The target is a DUF2294 domain-containing protein from Thermoleophilia.

Target sequence: MLTAVSNGMVALLKEFYGRGPTQAKTYYQDDLVVCLLRGGFTRVEETLLDGGRGTAVIEQRMAFQEVMRDRFTAVIEHATGRPVVGFMSGNQQDPDMICEVFVLSPSDLLVEDQHPASASD

Starting minibinder: GYEELLEELKEKIEEFYYKVKDFEKSISGMSEDDKFKKFKELFKETLSINEVAVELYEKKGGSEEQIKKLDELLDEFHKNFNFFIKVFKN

Structure prediction before any mutation:
């Protein structure tokens, strides 16, 4: 499940930018899923960041992530089986990090005292 | 040279703007799949524009006036990029 999320995020980024980040790690705790991506900026973006166009590069990444909201949340919903109700993104230079944050609907599996979840065939 | 790259950058930024204007006119009649396919095409053009900008940064040796022109073109591109996103998001 966590690997599927990481691979899905890397694949979507690679589809648009021609390359994906060098590292991806997904954290999943309760209603929170965080995908942390490292080495995601392209060589072109790194040159622009170093050349004083950092604001434009970061804003372009943020805009891209907003456009990709539905595709990113589809990866999470498919992997977890839970609806996504919150989505937030971050981009940072030094170190190069991209962060995708998802808040899920509460799981019914945690309501054992009220009505136990059951799988019946 | 530097001036030839500046002209290439200007042409790409202008072409991108007009393609986004065309997208604006047609987007309401497109399926969601066609909208996304067109977005991907135009997004990749923004990557190509950034490649030319990087070539100018790496080339060095531009006059003060040419460097100012580069900055003005990149500011224009940033505005055109924001317009592109607005068109897609409606």
């Amino acid at each position: 499940m966590l690997t599927a999320v990481s691979n899905g995020m890397v694949a979507l980024l690679k589809e648009f930018y021609g390359r994906g980040p060098t590292q991806a790690k997904t954290y999943y705790q309760d209603d929170l899923v965080v995908c942390l991506l490292r080495g995601g900026f392209t060589r072109v973006e790194e040159t622009l960041l170093d050349g004083g166009r950092g604001t434009a590069v970061i804003e372009q990444r943020m805009a891209f992530q907003e456009v990709m909201r539905d595709r990113f949340t589809a990866v999470i919903e498919h992997a977890t089986g839970r609806p996504v109700v919150g989505f937030m993104s971050g981009n940072q230079q030094d170190p190069d990090m991209i962060c995708e944050v998802f808040v899920l609907s509460p799981s019914d599996l945690l309501v054992e005292d009220q009505h136990p979840a059951s799988a019946s065939d | 040279g530097y001036e030839e790259l500046l002209e290439e950058l200007k042409e790409k930024i202008e072409e991108f703007y007009y393609k986004v204007k065309d997208f604006e006119k047609s987007i309401s009649g497109m399926s969601e799949d066609d909208k996304f396919k067109k977005f991907k095409e135009l997004f990749k053009e923004t990557l190509s524009i950034n490649e030319v900008a990087v070539e100018l940064y790496e080339k060095k040796g531009g006059s003060e006036e040419q460097i100012k022109k580069l900055d003005e073109l990149l500011d224009e591109f940033h505005k055109n990029f924001n317009f592109f996103i607005k068109v897609f998001k409606n």

All structures and binding effects described here are computed predictions, and none has been measured.

Problem: What does V54->L do in the binder's second helix?

Solution: It is predicted to be severely damaging. V54 nestles against the target's V44, T47 and L48, whereas the leucine variant has no reliable bound pose. Both side chains are hydrophobic, so the likely trouble is that leucine needs more room. The starting design remains the incumbent.

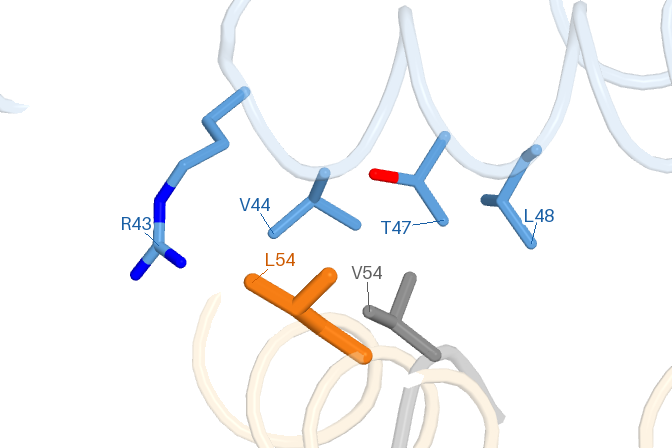
V54->L beside target R43, V44, T47 and L48, with the old side chain in gray, the new one in orange and target residues in blue. The close-ups each come from a single predicted structure, whose polar contacts are dashed; the description keeps to bonds found in a majority of the models.

Problem: How does the binder respond to F43->M, also in helix 2?

Solution: The substitution is predicted to be damaging and is dropped. F43 lies against an aromatic cluster on the target: F16, Y17 and F64. With methionine, the complex cannot be modelled with confidence, perhaps because a flexible chain is a poor replacement for a broad, flat ring.

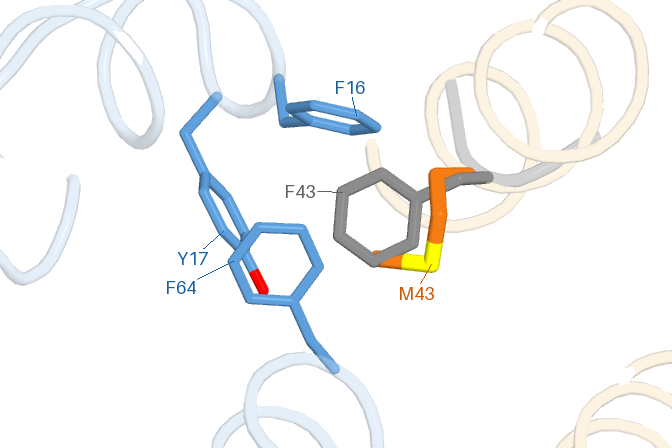
F43->M with target F16, Y17 and F64.

Problem: What about the next binder position, with K44->L?

Solution: This is predicted to be tolerated, with no real gain, so K44 stays. Lysine only grazes target E15 and F16, and leucine grazes F16 alone. Neither appears to contribute much here.

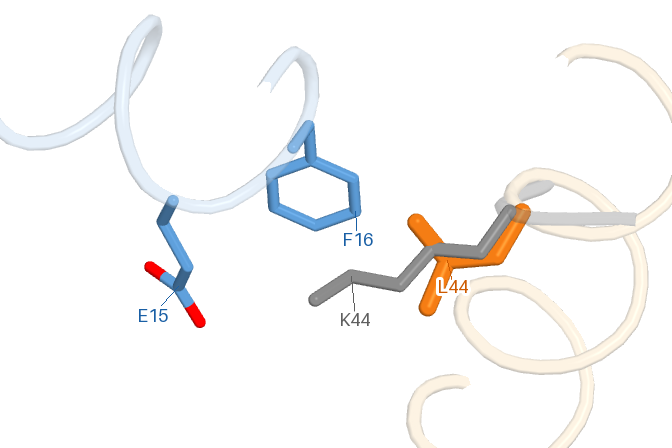
K44->L with target E15 and F16.

Problem: What happens when the binder carries F43->K?

Solution: The prediction is severe damage, and the incumbent stands. The ring's contacts with target F16, Y17 and F64 give way to an uncertain pose. Lysine fares worse than methionine, plausibly because it both removes the ring and brings a charge into a largely nonpolar site.

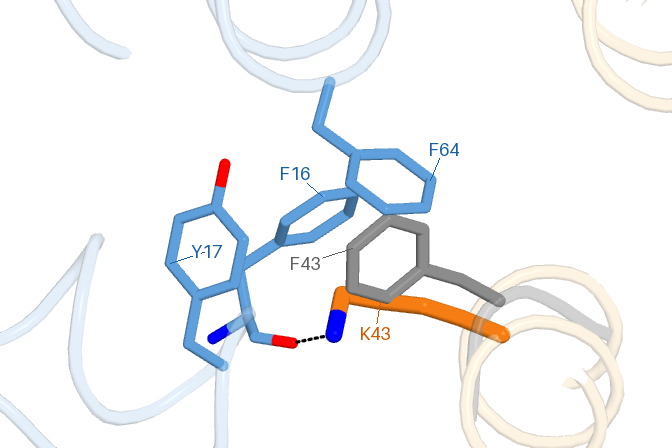
F43->K with target F16, Y17 and F64.

Problem: How does F39->I/L74->K fare, with one substitution in binder helix 2 and one in helix 3?

Solution: The pair is predicted to be highly damaging and is discarded. In the incumbent, F39 rests on target F16 and V67, and L74 on target R53. The variant yields no dependable pose. Isoleucine might fit poorly, or lysine might repel the arginine, but this round cannot separate the two.

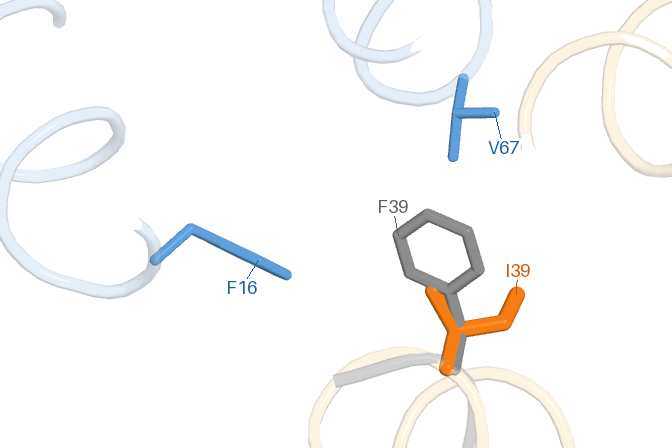
F39->I near target F16 and V67, with the variant laid onto the earlier design's pose.

Problem: What is the effect of F43->W in the binder?

Solution: Tryptophan is predicted to be advantageous, and this design becomes the incumbent. W43 keeps the packing against target F16, Y17 and F64 and adds a hydrogen bond to the backbone of F16. Its indole offers both a wide aromatic face and an NH donor, a combination that probably explains its lead over phenylalanine, methionine and lysine.

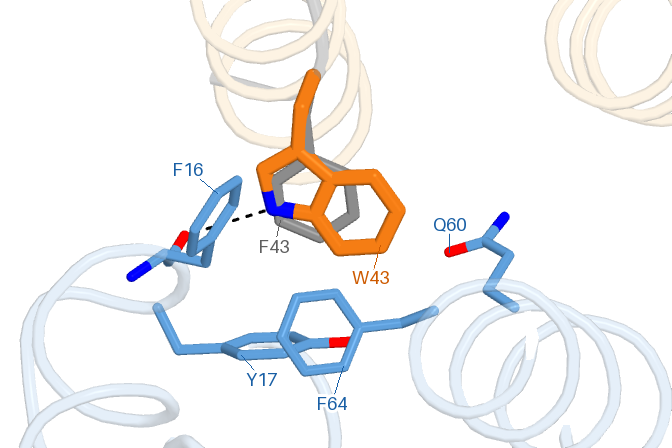
F43->W with target F16, Y17, Q60 and F64.

Problem: What comes of L74->A/F77->L in binder helix 3?

Solution: Together they are predicted to be neutral, and neither is kept. A74 hardly reaches target R53, where leucine packed, and L77 gives up phenylalanine's faint contact with target Q60. Elsewhere, binder D71 loses its salt bridge and backbone hydrogen bond to R53, while binder E58 gains packing and a hydrogen bond with target T47. These changes may offset each other.

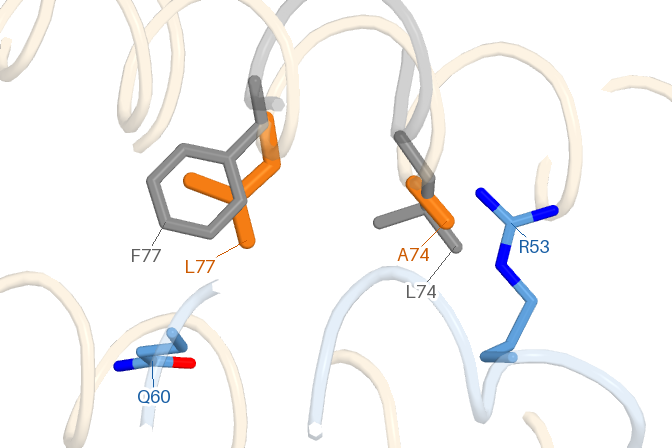
L74->A/F77->L with target R53 and Q60.

Problem: Where does Y57->F, in binder helix 2, leave the design?

Solution: About where it was: the substitution is predicted to be tolerated and is not adopted. Y57 lies on target L48, and F57 lies on both L48 and R53. The ring appears to do the work, with little need for the hydroxyl.

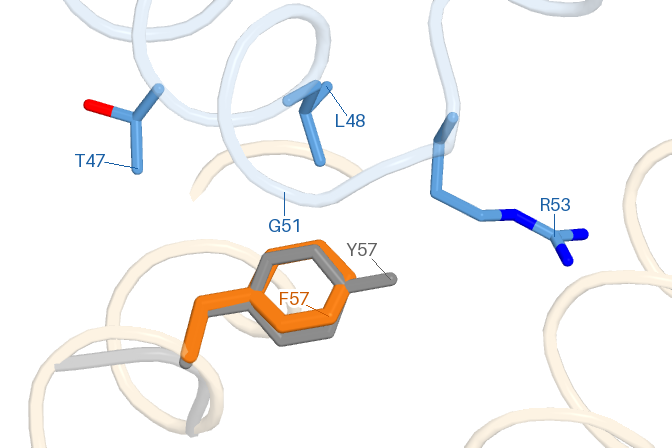
Y57->F with target T47, L48, G51 and R53.

Problem: Does E7->N, in the binder's first helix, make a difference?

Solution: It is predicted to be neutral, so E7 remains. Neither glutamate nor asparagine makes a lasting contact with the target, which fits the lack of an effect.

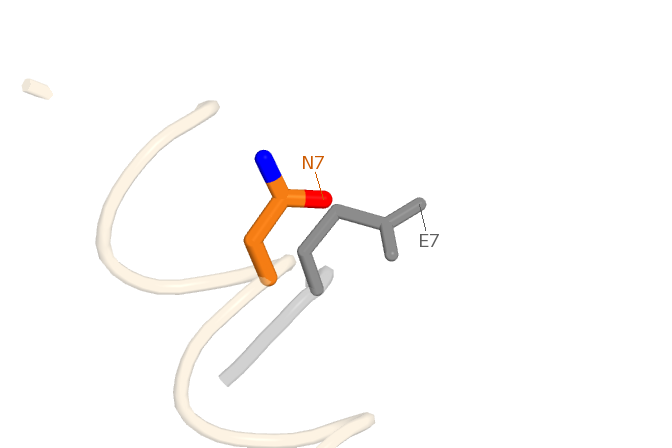
E7->N, with no target residue near enough to be drawn.

Problem: What does the binder make of K44->R/L74->K?

Solution: This combination is predicted to be severely damaging and is rejected. In the incumbent, K44 hydrogen-bonds to the backbone of target E15, and R44 does the same. K74, however, replaces leucine's packing on target R53 with a nearby like charge. Binder W43 loses its hydrogen bond to target F16, and binder D71 its bonds to R53, although binder E58 gains contact with target T47. Repulsion at position 74 is the natural suspect, since both damaging pairs so far share L74->K, but it has not been tested alone.

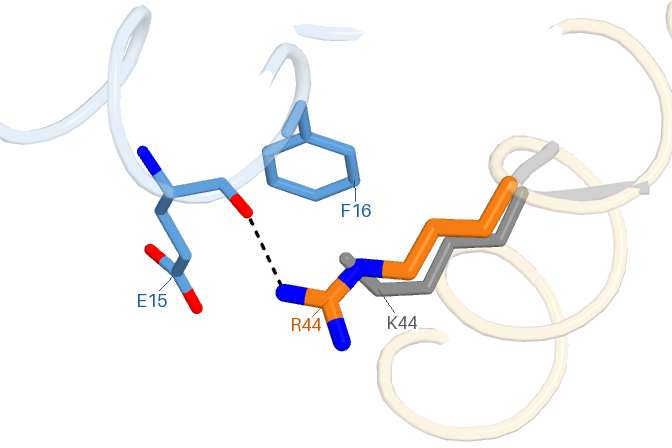
K44->R with target E15 and F16.

Problem: What does L74->A do to the binder by itself?

Solution: Alone, it is predicted to be damaging, and L74 stays. Alanine only brushes target R53, probably too short to cover the nonpolar stem of the arginine as leucine does. Again binder D71 loses its bonds to R53 and binder E58 engages target T47. Since L74->A/F77->L was neutral, F77->L seems to have compensated, though the contacts do not show how.

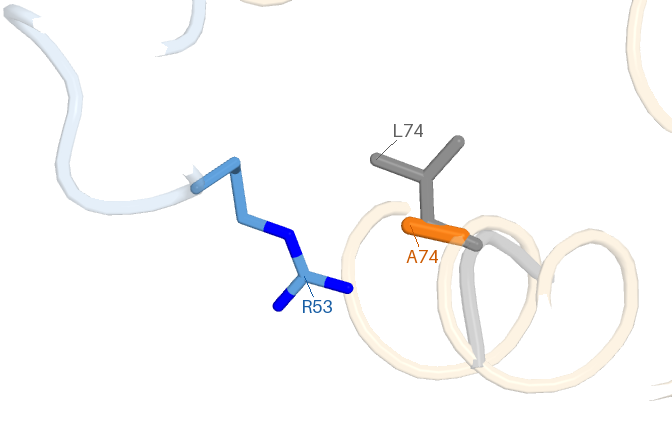
L74->A with target R53.

Problem: And L74->M at the same binder position?

Solution: Methionine is predicted to be tolerated, without displacing the incumbent. Like leucine, it packs against target R53, and binder E58 adds packing and a hydrogen bond with target T47. A reasonably long, uncharged side chain seems to suffice at position 74.

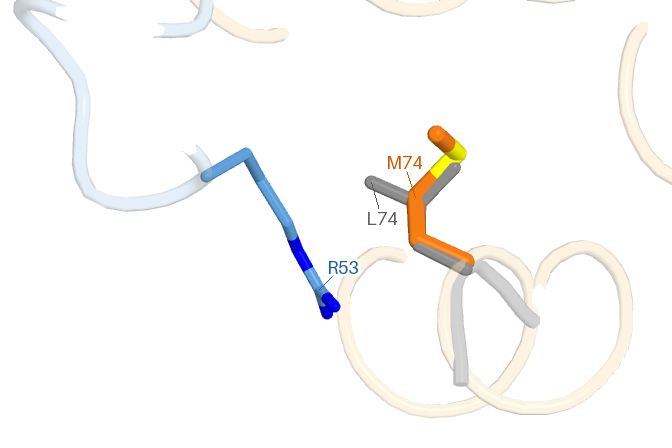
L74->M with target R53.

Problem: What follows from H78->Q, one turn further along binder helix 3?

Solution: The substitution is predicted to be advantageous and joins W43 in a new incumbent. H78 sits against target A56 and hydrogen-bonds to E59. Q78 does both and also bonds to target Q60, probably helped by a flexible amide that can donate and accept hydrogen bonds. The gain comes even though binder D71 loses its bonds to target R53, so those appear dispensable.

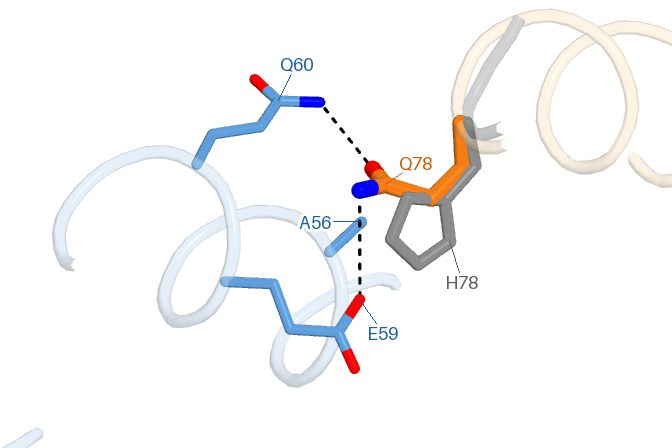
H78->Q with target A56, E59 and Q60.

Problem: How does L74->R play out in this binder?

Solution: Arginine is predicted to be highly damaging and is not kept. In the incumbent, L74 packs on target R53 and shares a backbone hydrogen bond with it. R74 makes only glancing contact with target L48 and R53, and binder D75 loses its salt bridge to R53. New packing between binder E58 and target T47 does not make up for this. Along with the two lysine-containing pairs, the result suggests that positive charge is unwelcome beside R53.

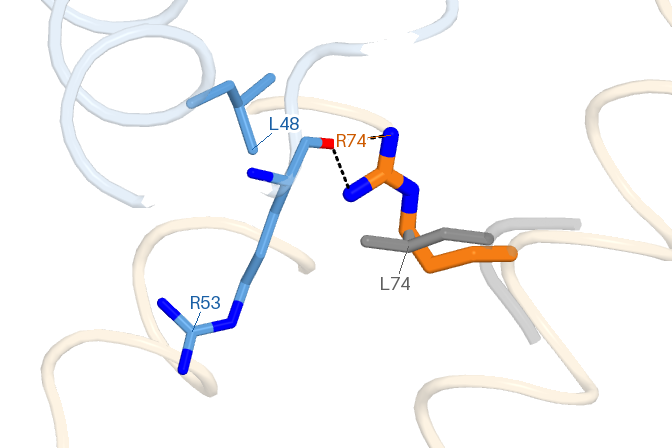
L74->R with target L48 and R53.

Problem: What is the result of E51->I in binder helix 2?

Solution: The change is predicted to be neutral, and E51 is retained. Glutamate and isoleucine each just skim target V44, so the added hydrophobic surface apparently finds little to cover.

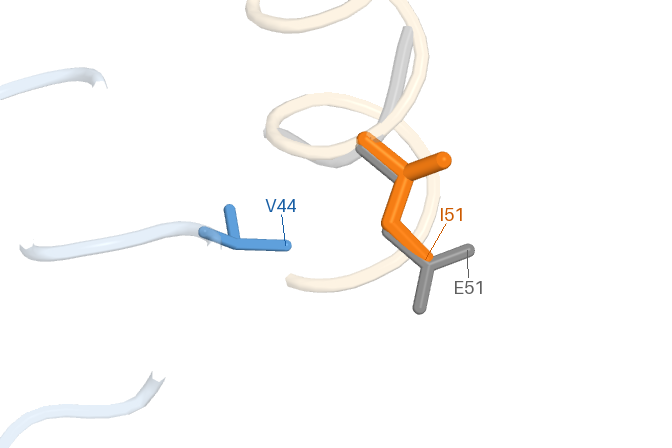
E51->I with target V44.

Problem: How does the binder take F39->M?

Solution: It is predicted to be tolerated but no better, leaving F39 in place. Methionine preserves the packing on target F16 and V67. Binder W43 gains contact with target A63 but loses its hydrogen bond to F16, and binder I85 comes away from target V67. Unlike position 43, position 39 seems to manage without a ring.

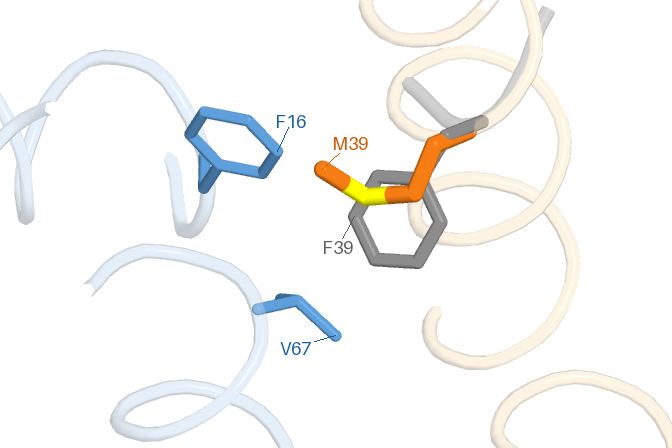
F39->M with target F16 and V67.

Problem: What happens with V54->A/Y57->F in binder helix 2?

Solution: The pair is predicted to be advantageous, and both substitutions enter the incumbent. A54 keeps valine's contacts with target V44 and T47 but no longer reaches L48. F57 lies on target L48, G51 and R53, just as Y57 did in the preceding incumbent. Binder E51 now packs on V44, and binder E58 both packs on and hydrogen-bonds to T47. A smaller residue at 54 may let the helix settle closer, which would fit the damage from leucine. Y57->F was neutral in an earlier design, but V54->A was never tried alone, so the gain is credited to the pair.

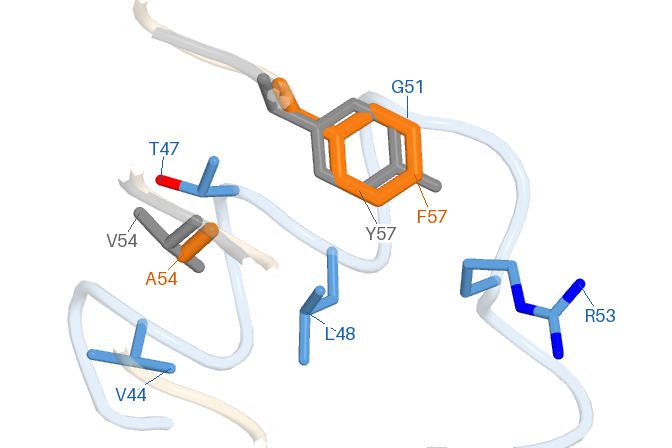
V54->A/Y57->F with target V44, T47, L48, G51 and R53.

The best design overall carries F43->W/V54->A/Y57->F/H78->Q. It is predicted to be far better than the starting design, and its interface is modelled with confidence.

Final minibinder: GYEELLEELKEKIEEFYYKVKDFEKSISGMSEDDKFKKFKELWKETLSINEVAAELFEKKGGSEEQIKKLDELLDEFQKNFNFFIKVFKN

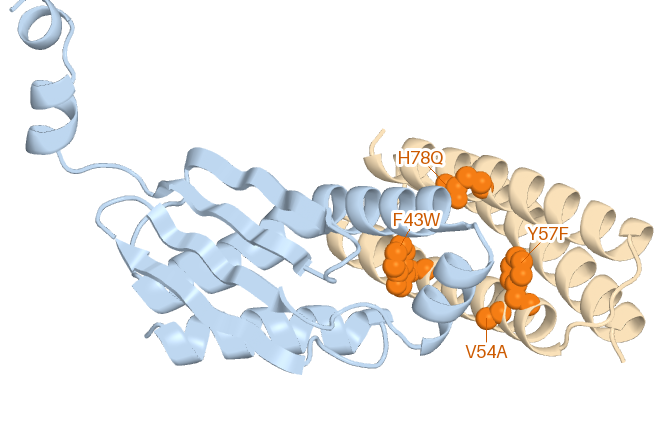
The whole final complex, with the target in pale blue, the binder in pale orange and side chains that differ from the start as orange spheres.

For this target, the predictions favor an interface built on binder helices 2 and 3. The target's F16, Y17 and F64 call for a large aromatic at binder position 43, with tryptophan the best of those tried. Position 39 accepts phenylalanine or methionine against target F16 and V67. Near target V44, T47 and L48, the favored arrangement is a small residue at 54 paired with a ring at 57. Beside target R53, position 74 suits leucine or methionine, while glutamine is preferred at 78, within hydrogen-bonding reach of target Q60.

The final model also retains packing from binder F36, L47, F81, I85 and F88, a hydrogen bond from binder N50 to target Q60, and salt bridges from binder K40, D75 and K89 to target E15, R53 and E66, respectively, though none of these positions was varied. The substitutions tried singly at 7, 44 and 51 make little difference. The predictions argue against removing the ring at 43, enlarging 54 to leucine, shortening 74 to alanine on its own and, especially, placing a positive charge at 43 or 74.